# A nanobody against the ribonuclease P protein of Blochmannia

The starting design is a 126-residue nanobody that rests on its target, the protein component of Blochmannia ribonuclease P, mainly through its CDR2 and CDR3 loops.

Target sequence: MNRKFLPKRARLLNLNEFIFVFQKPERVKTTGITLFSRSNRLGYPRIGLAISKKYVKYAHERNRIKRHIRETFRTCQHNLLAKDFVLTIRSKEIIYYKNKTLIQELEKLWYHHLC

Starting binder sequence: EVQLVESGGGLVQPGGSLRLSCAASGRPVSDLVMAWYRQAPGKGRELVAGIISADHTFYADSVKGRFTISRDNAKNTLYLQMNSLRPEDTAVYYCAAADKSDVLMLLAGDEDWVYWGQGTLVTVSS

Predicted structure:
């Protein structure tokens, strides 16, 4: 099986990395998900997640959603533009998506940013 | 429970300077994420500058290098030092605050700031 490794450096973890994206973002939306992005100078894409307890109350649901976001990003990372991405969730509706539907919505977002 | 009162606005010539103050009460500013917004006539409010901590500040591109956000925890006051003012900086300036736990969603524009001041008018004209 040909699984792509997601290195730790490909994650946005500190506040300054998120601020960089939010200063001049490009936005792509689906229902309840907004994908912010900003070109970087690193030569590879990075992903940061901002999932509010206000919209996704339970930790297990936040973790399920995070897992799918990271998995879809990891699978296509070598074909994505060299941008820093931040994915936010602003809808309770996403909790009720089955895994298949959630993955499909996420893949649509990544399609906008393929090389 | 948090009250914000802005002061320091006024009329200034292009190239001049002003220092805005926002006095906070009800909670320590160290527990808040705070920002300055501005609204020109006929336009929506736009972010000018924000502060999460002494080491984490951010600015709109239009003001970077000219404006400095800071705060004084002992005086419980947020500041905006505005230098090299231009006519396009003319606006009502608002102080805004929220709990630090909301910072990422606030920066994303997916949350609203909870506390707002009444605003102070800055006019830059020759």

Numbering is sequential along each chain and follows no antibody scheme. In the binder's CDR2, I52 and H56 lie against target L15, and F58 against target I19. In CDR3, L104, M105, L107 and A108 cover a largely nonpolar patch made of target F18, F22, F36, A50 and S52. Binder D110 hydrogen-bonds to target T88 and touches R90, while binder D61 and E111 form salt bridges with target K24 and K54, respectively.

Every structure and outcome here is computed rather than measured. Each trial mutates the best design so far, called the incumbent, and is compared with it.

## The nonpolar patch and its CDR2 edge

Trial 1. What do H56→R and M105→D together do to affinity for the target?

Result: They are predicted to lower it. In the incumbent, H56 touches target L15 and M105 lies over target A50 and S52; the variant cannot be placed reliably. Burying aspartate's charge against alanine is a plausible cost, but the trial does not separate the two mutations.

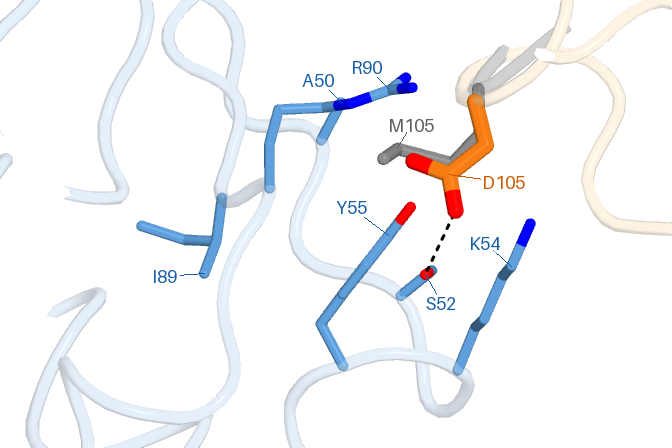
M105→D near target A50, S52 and Y55, with the old side chain gray, the new one orange and target residues blue. Here and below, any dashes link polar atoms that lie close in one sampled model; a bond that most other predictions lack is treated as absent in the text.

Trial 2. Does A108→I damage binding, spare it or improve it?

Result: Predicted binding suffers. Binder A108 sets its methyl group against the rings of target F22 and F36. With isoleucine, no dependable binding arrangement emerges, which suggests that a larger, branched side chain does not fit there.

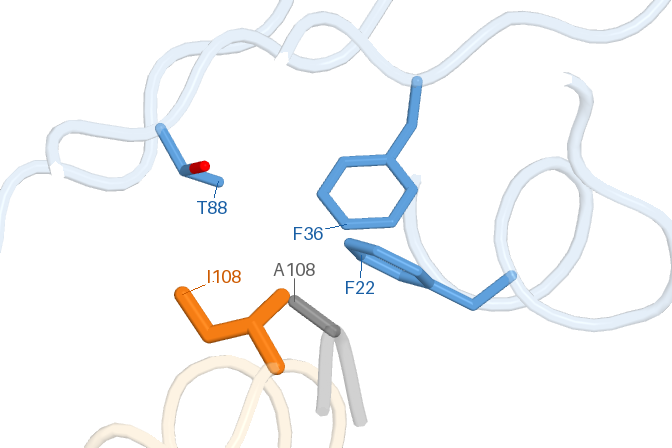
A108→I beside target F22, F36 and T88.

Trial 3. How is M105→L expected to bind relative to the incumbent?

Result: Binding is likely impaired. Methionine reaches target A50 and S52, whereas the leucine variant's position is uncertain. Both side chains are nonpolar, so the site may depend on methionine's slender, flexible shape.

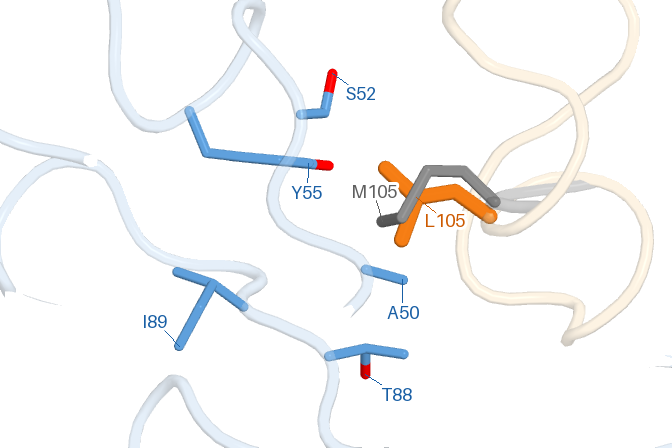
M105→L with target A50, S52 and T88.

Trial 4. Would V103→T with L104→N make the binder bind any differently?

Result: No, essentially no differently in the prediction, so the incumbent stays. Binder T103 settles against target L15, which valine only grazes. N104 keeps leucine's contact with target F18 but loses A50. Binder E111 and D112 gain salt bridges to target R90 as D110 loses its contact there. These gains and losses may offset each other.

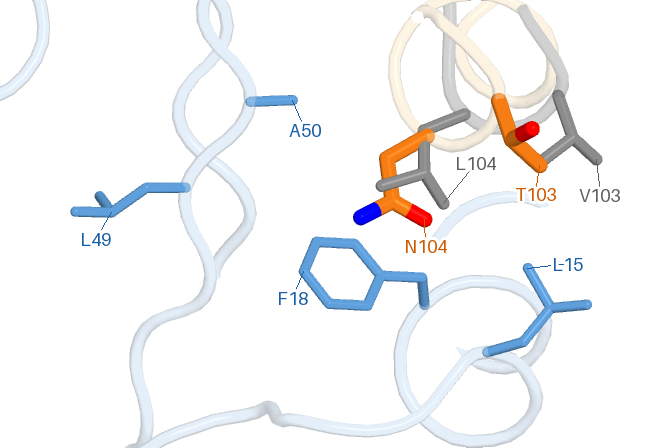
V103→T and L104→N near target L15, F18 and A50.

## The polar rim and the positions inside it

Trial 5. In short, what is the expected effect of D112→T?

Result: It is expected to enhance binding, and the variant becomes the incumbent. Neither residue at binder position 112 holds a steady contact with the target, but the backbone of binder A108 gains a hydrogen bond to target R90. The benefit may be indirect, through the way CDR3 sits.

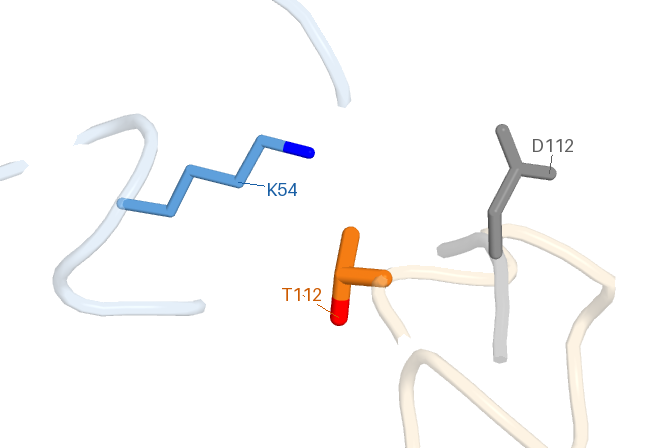
D112→T shown with target K54.

Trial 6. Does H56→S leave binding unchanged?

Result: No, predicted binding goes down. In this incumbent, H56 both leans on target L15 and hydrogen-bonds to N16. The serine variant has no trustworthy placement; serine can form hydrogen bonds, but is perhaps too short to fill histidine's role.

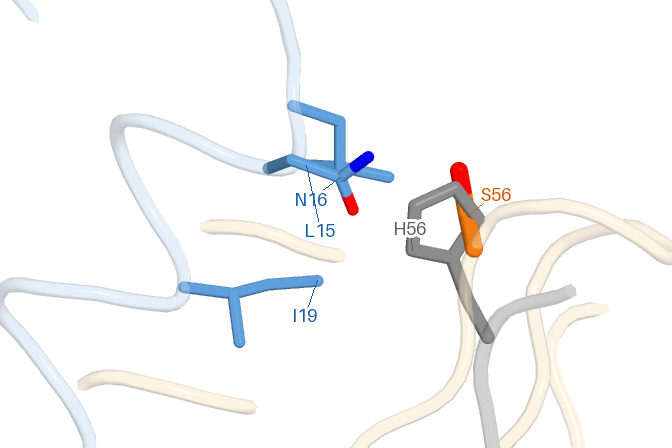
H56→S beside target L15, N16 and I19.

Trial 7. What does pairing H56→N with A108→S do to affinity?

Result: It lowers the predicted affinity. The mutations replace the histidine facing target L15 and N16 and put a hydroxyl where alanine meets target F22 and F36. Either could be responsible, and the modelled complex is too uncertain to show new contacts.

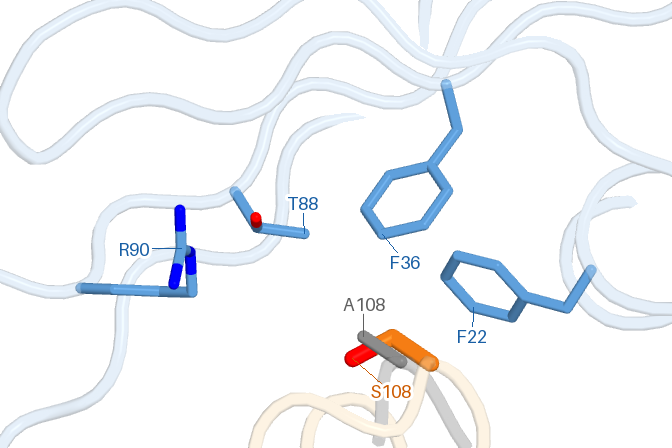
A108→S with target F22, F36 and R90.

Trial 8. Is binding helped, harmed or untouched by M105→D with D110→L?

Result: It is predicted to be harmed. Binder M105 now touches target A50, S52 and Y55, while D110 hydrogen-bonds to Y55 and lies against R90. The variant, which finds no clear seat on the target, puts a charge in a nonpolar role and removes one beside an arginine. Both changes could be costly.

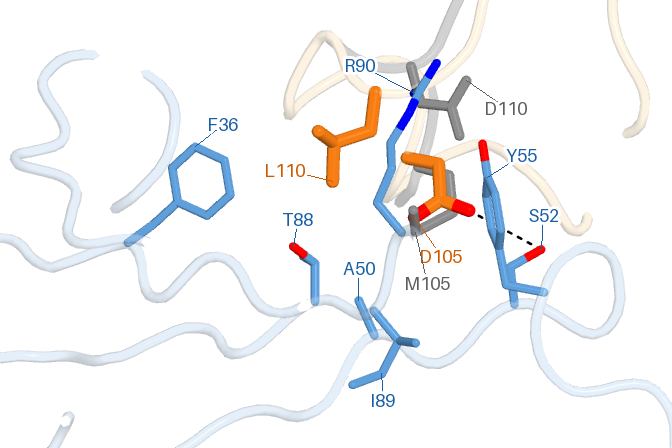
M105→D and D110→L among target A50, S52, Y55 and R90.

Trial 9. What binding outcome is expected from A108→G with D110→N?

Result: Binding is likely weaker than the incumbent's. Glycine removes the methyl group that meets target F22 and F36 and may loosen the loop. Asparagine removes the negative charge near target Y55 and R90. With no reliable structure for the variant, and both changes made at once, the cause stays open.

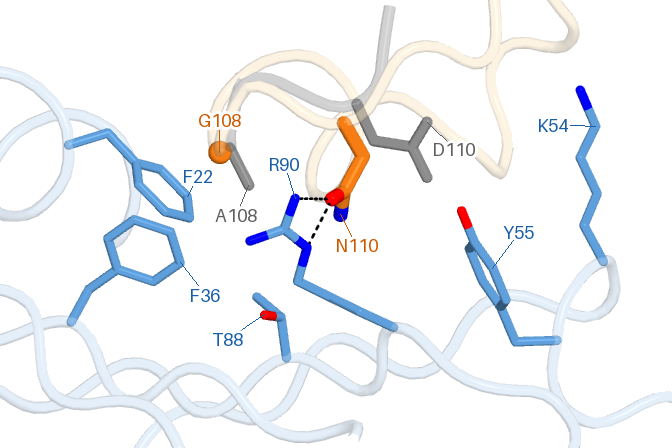
A108→G and D110→N near target F22, F36, Y55 and R90.

Trial 10. Would L104→P bind any differently from the incumbent?

Result: Yes, more weakly, as modelled. Proline still touches target F18 and A50, and binder L107 gains contact with target I19, but binder H56 comes away from target L15. Proline restricts the backbone, so it may shift the binder's seating even while the local contacts survive.

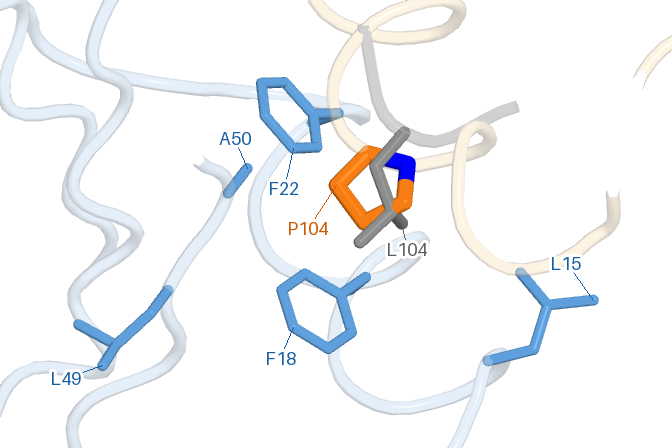
L104→P with target L15, F18 and A50.

## The end of CDR3, by target K54, Y55 and R90

Trial 11. Briefly, what effect is D110→E expected to have?

Result: It is expected to strengthen binding, and it is carried forward. Aspartate hydrogen-bonds to target Y55 and touches R90. Glutamate, one methylene longer, forms a salt bridge with R90, hydrogen-bonds to target T34 and lies against F36. That reach seems to outweigh the loss of binder A108's backbone hydrogen bond to R90.

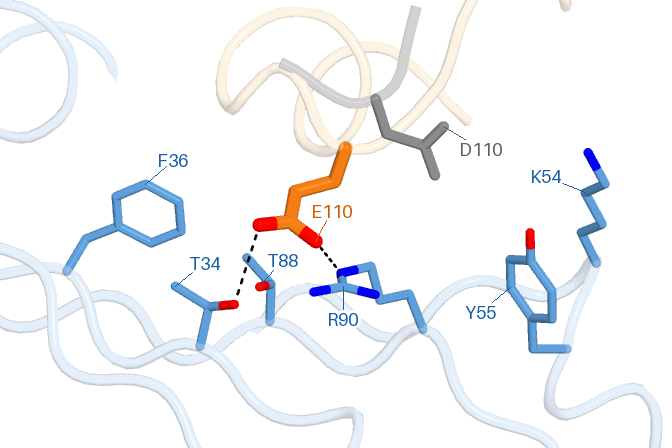
D110→E among target T34, F36, Y55 and R90.

Trial 12. Is binding the same after W113→T?

Result: No, predicted binding goes up greatly, giving a new incumbent. Tryptophan makes no lasting target contact, whereas threonine sits against target K54 and Y55. Binder D99 and D102 gain salt bridges to K54, and D102 also hydrogen-bonds to target S52. In exchange, binder H56 loses its bond to target N16, and E110 leaves target T34 and F36. Removing the bulky ring plausibly lets the acidic loop settle around the lysine.

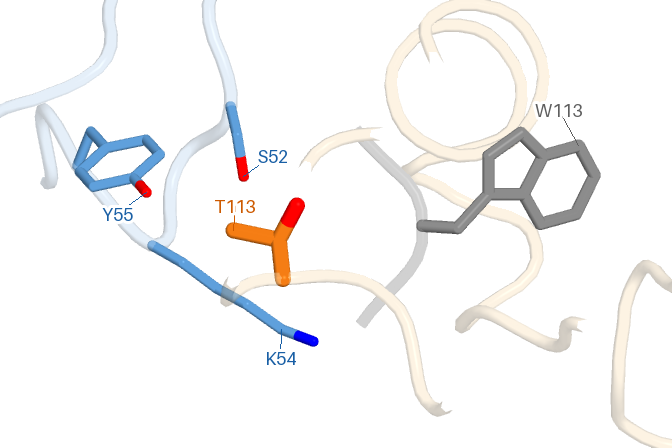
W113→T near target S52, K54 and Y55, with the old binder laid onto the new pose.

## The target's helix and the neighboring strands

Trial 13. What happens to affinity with H56→E and L107→N?

Result: It is predicted to fall sharply. In the incumbent, H56 touches target L15, and L107 rests on I19 and F22 of the target's helix. The variant cannot be positioned with confidence. Both replacements bring strongly polar groups to nonpolar surfaces, a likely penalty, though neither is tested alone.

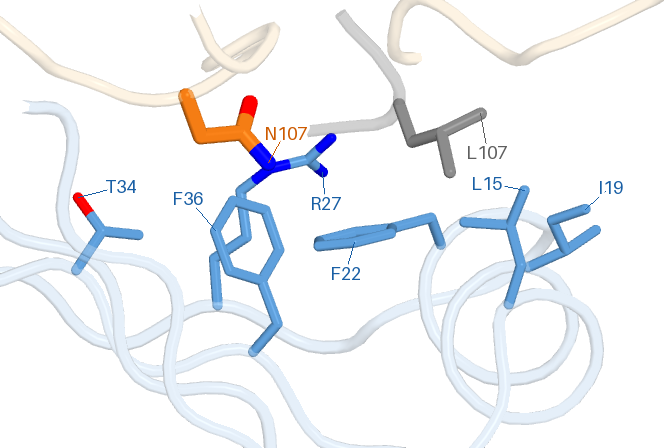
L107→N near target I19 and F22, with the variant laid onto the earlier design's pose.

Trial 14. Do H56→R and A108→S improve binding, preserve it or damage it?

Result: Modelled binding suffers. Binder R56 trades histidine's contact with target L15 for a hydrogen bond to N16. S108 still meets target F22 and F36, although its hydroxyl may suit those rings poorly. Binder E110 also moves from target Y55 to T34 and F36. The loss cannot be assigned to either mutation.

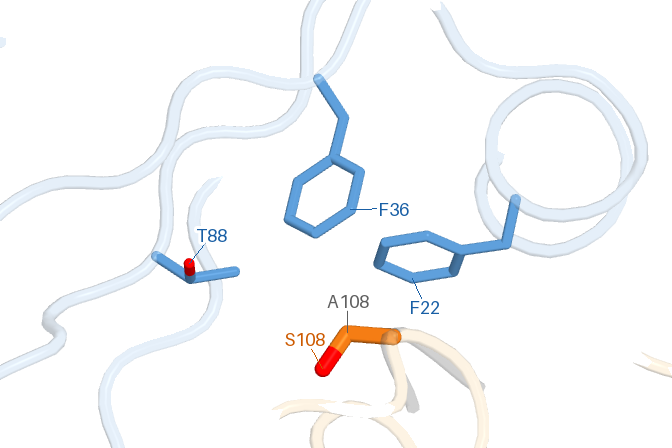
A108→S beside target F22, F36 and T88.

Trial 15. How is M105→L expected to fare against the present incumbent?

Result: Binding is likely impaired. Methionine spans target A50, S52 and T88, while leucine keeps only S52. This supports the inference from trial 3 that the position needs an unbranched side chain with reach.

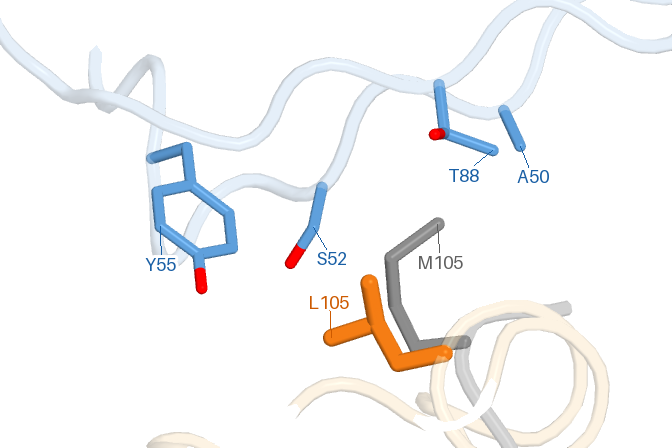
M105→L with target A50, S52, Y55 and T88.

## Around target Y55

Trial 16. Would T112→D change how the binder holds the target?

Result: Yes, it is predicted to hold more weakly. T112 now hydrogen-bonds to target Y55, which the restored aspartate only brushes. Binder E110 also loses its bond to Y55, and binder D99 and D102 lose their salt bridges to target K54. Another negative charge may unsettle this already acidic loop, in keeping with trial 5.

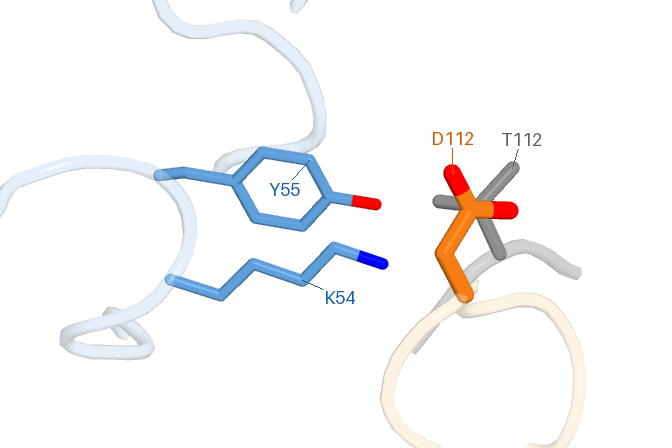
T112→D beside target K54 and Y55.

Trial 17. What is the expected effect of S101→K with E110→D?

Result: The pair is expected to enhance binding, and both mutations are kept. Binder position 101 has no steady target contact before or after, and D110 engages target Y55 as E110 does. Elsewhere, binder L47 gains contact with target F22, H56 regains its hydrogen bond to target N16, and the backbones of binder D61 and target Q23 become hydrogen-bonded. Binder D99 and D102 lose their salt bridges to target K54, and D102 its bond to S52. The binder seems to reseat, but the contacts do not reveal which mutation helps or why.

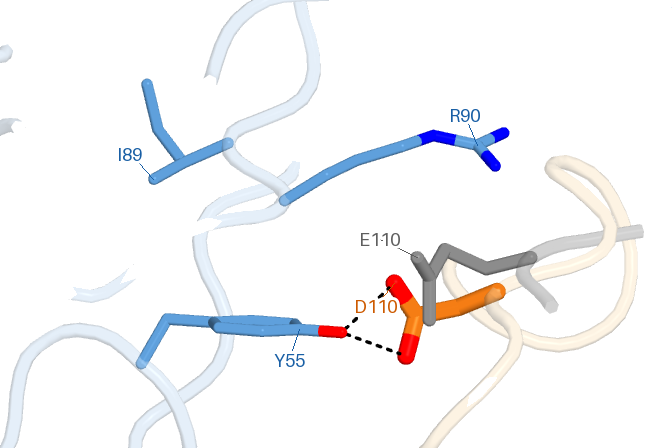
E110→D with target Y55, I89 and R90.

## The whole interface

The best design is the incumbent after trial 17. It carries S101→K, D112→T and W113→T, with position 110 back at its original aspartate. Its interface is modelled with confidence, and it is predicted to bind far better than the start.

Final binder sequence: EVQLVESGGGLVQPGGSLRLSCAASGRPVSDLVMAWYRQAPGKGRELVAGIISADHTFYADSVKGRFTISRDNAKNTLYLQMNSLRPEDTAVYYCAAADKKDVLMLLAGDETTVYWGQGTLVTVSS

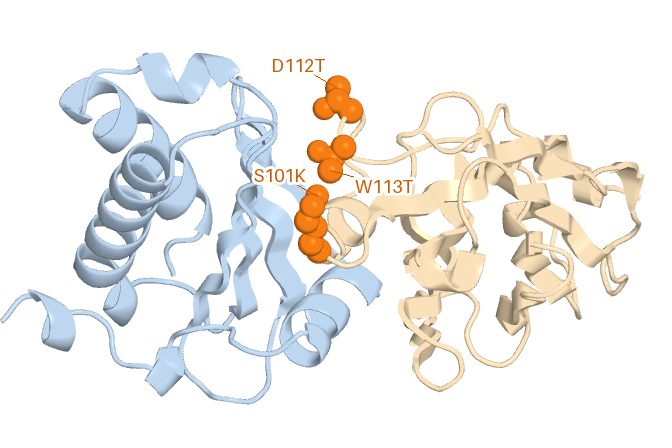
The final complex, with the target pale blue, the binder pale orange and the side chains that differ from the start as orange spheres.

What does this target want from a binder?

The predictions favor a closely fitted nonpolar center. Binder position 105 does best with methionine over target A50 and S52, where even leucine falls short. Position 108 favors alanine against target F22 and F36: isoleucine loses on its own, and serine and glycine lose in pairs. Leucine at 107 appears to suit target I19 and F22, though that evidence also comes from a pair. Position 104 tolerates asparagine alongside V103→T, but not proline on its own.

In CDR2, the predictions favor histidine at 56, beside target L15 and N16. Every variant replacing it does worse, although only serine is tested alone. Binder I52, F58 and D61 touch the target in both the starting and final designs but are never varied.

At the rim, the predictions favor an acidic residue at binder position 110, near target Y55 and R90, with the better length possibly depending on the surrounding loop. They favor small, neutral, polar threonines at 112 and 113, facing target Y55 and K54. Both positions start without a steady target contact, so such neighbors of an interface are worth examining. The things to avoid, on these predictions, are aspartate at 112, a bulky ring at 113, extra bulk at 108 and, more tentatively, charged or polar replacements at 105, 107 and 108.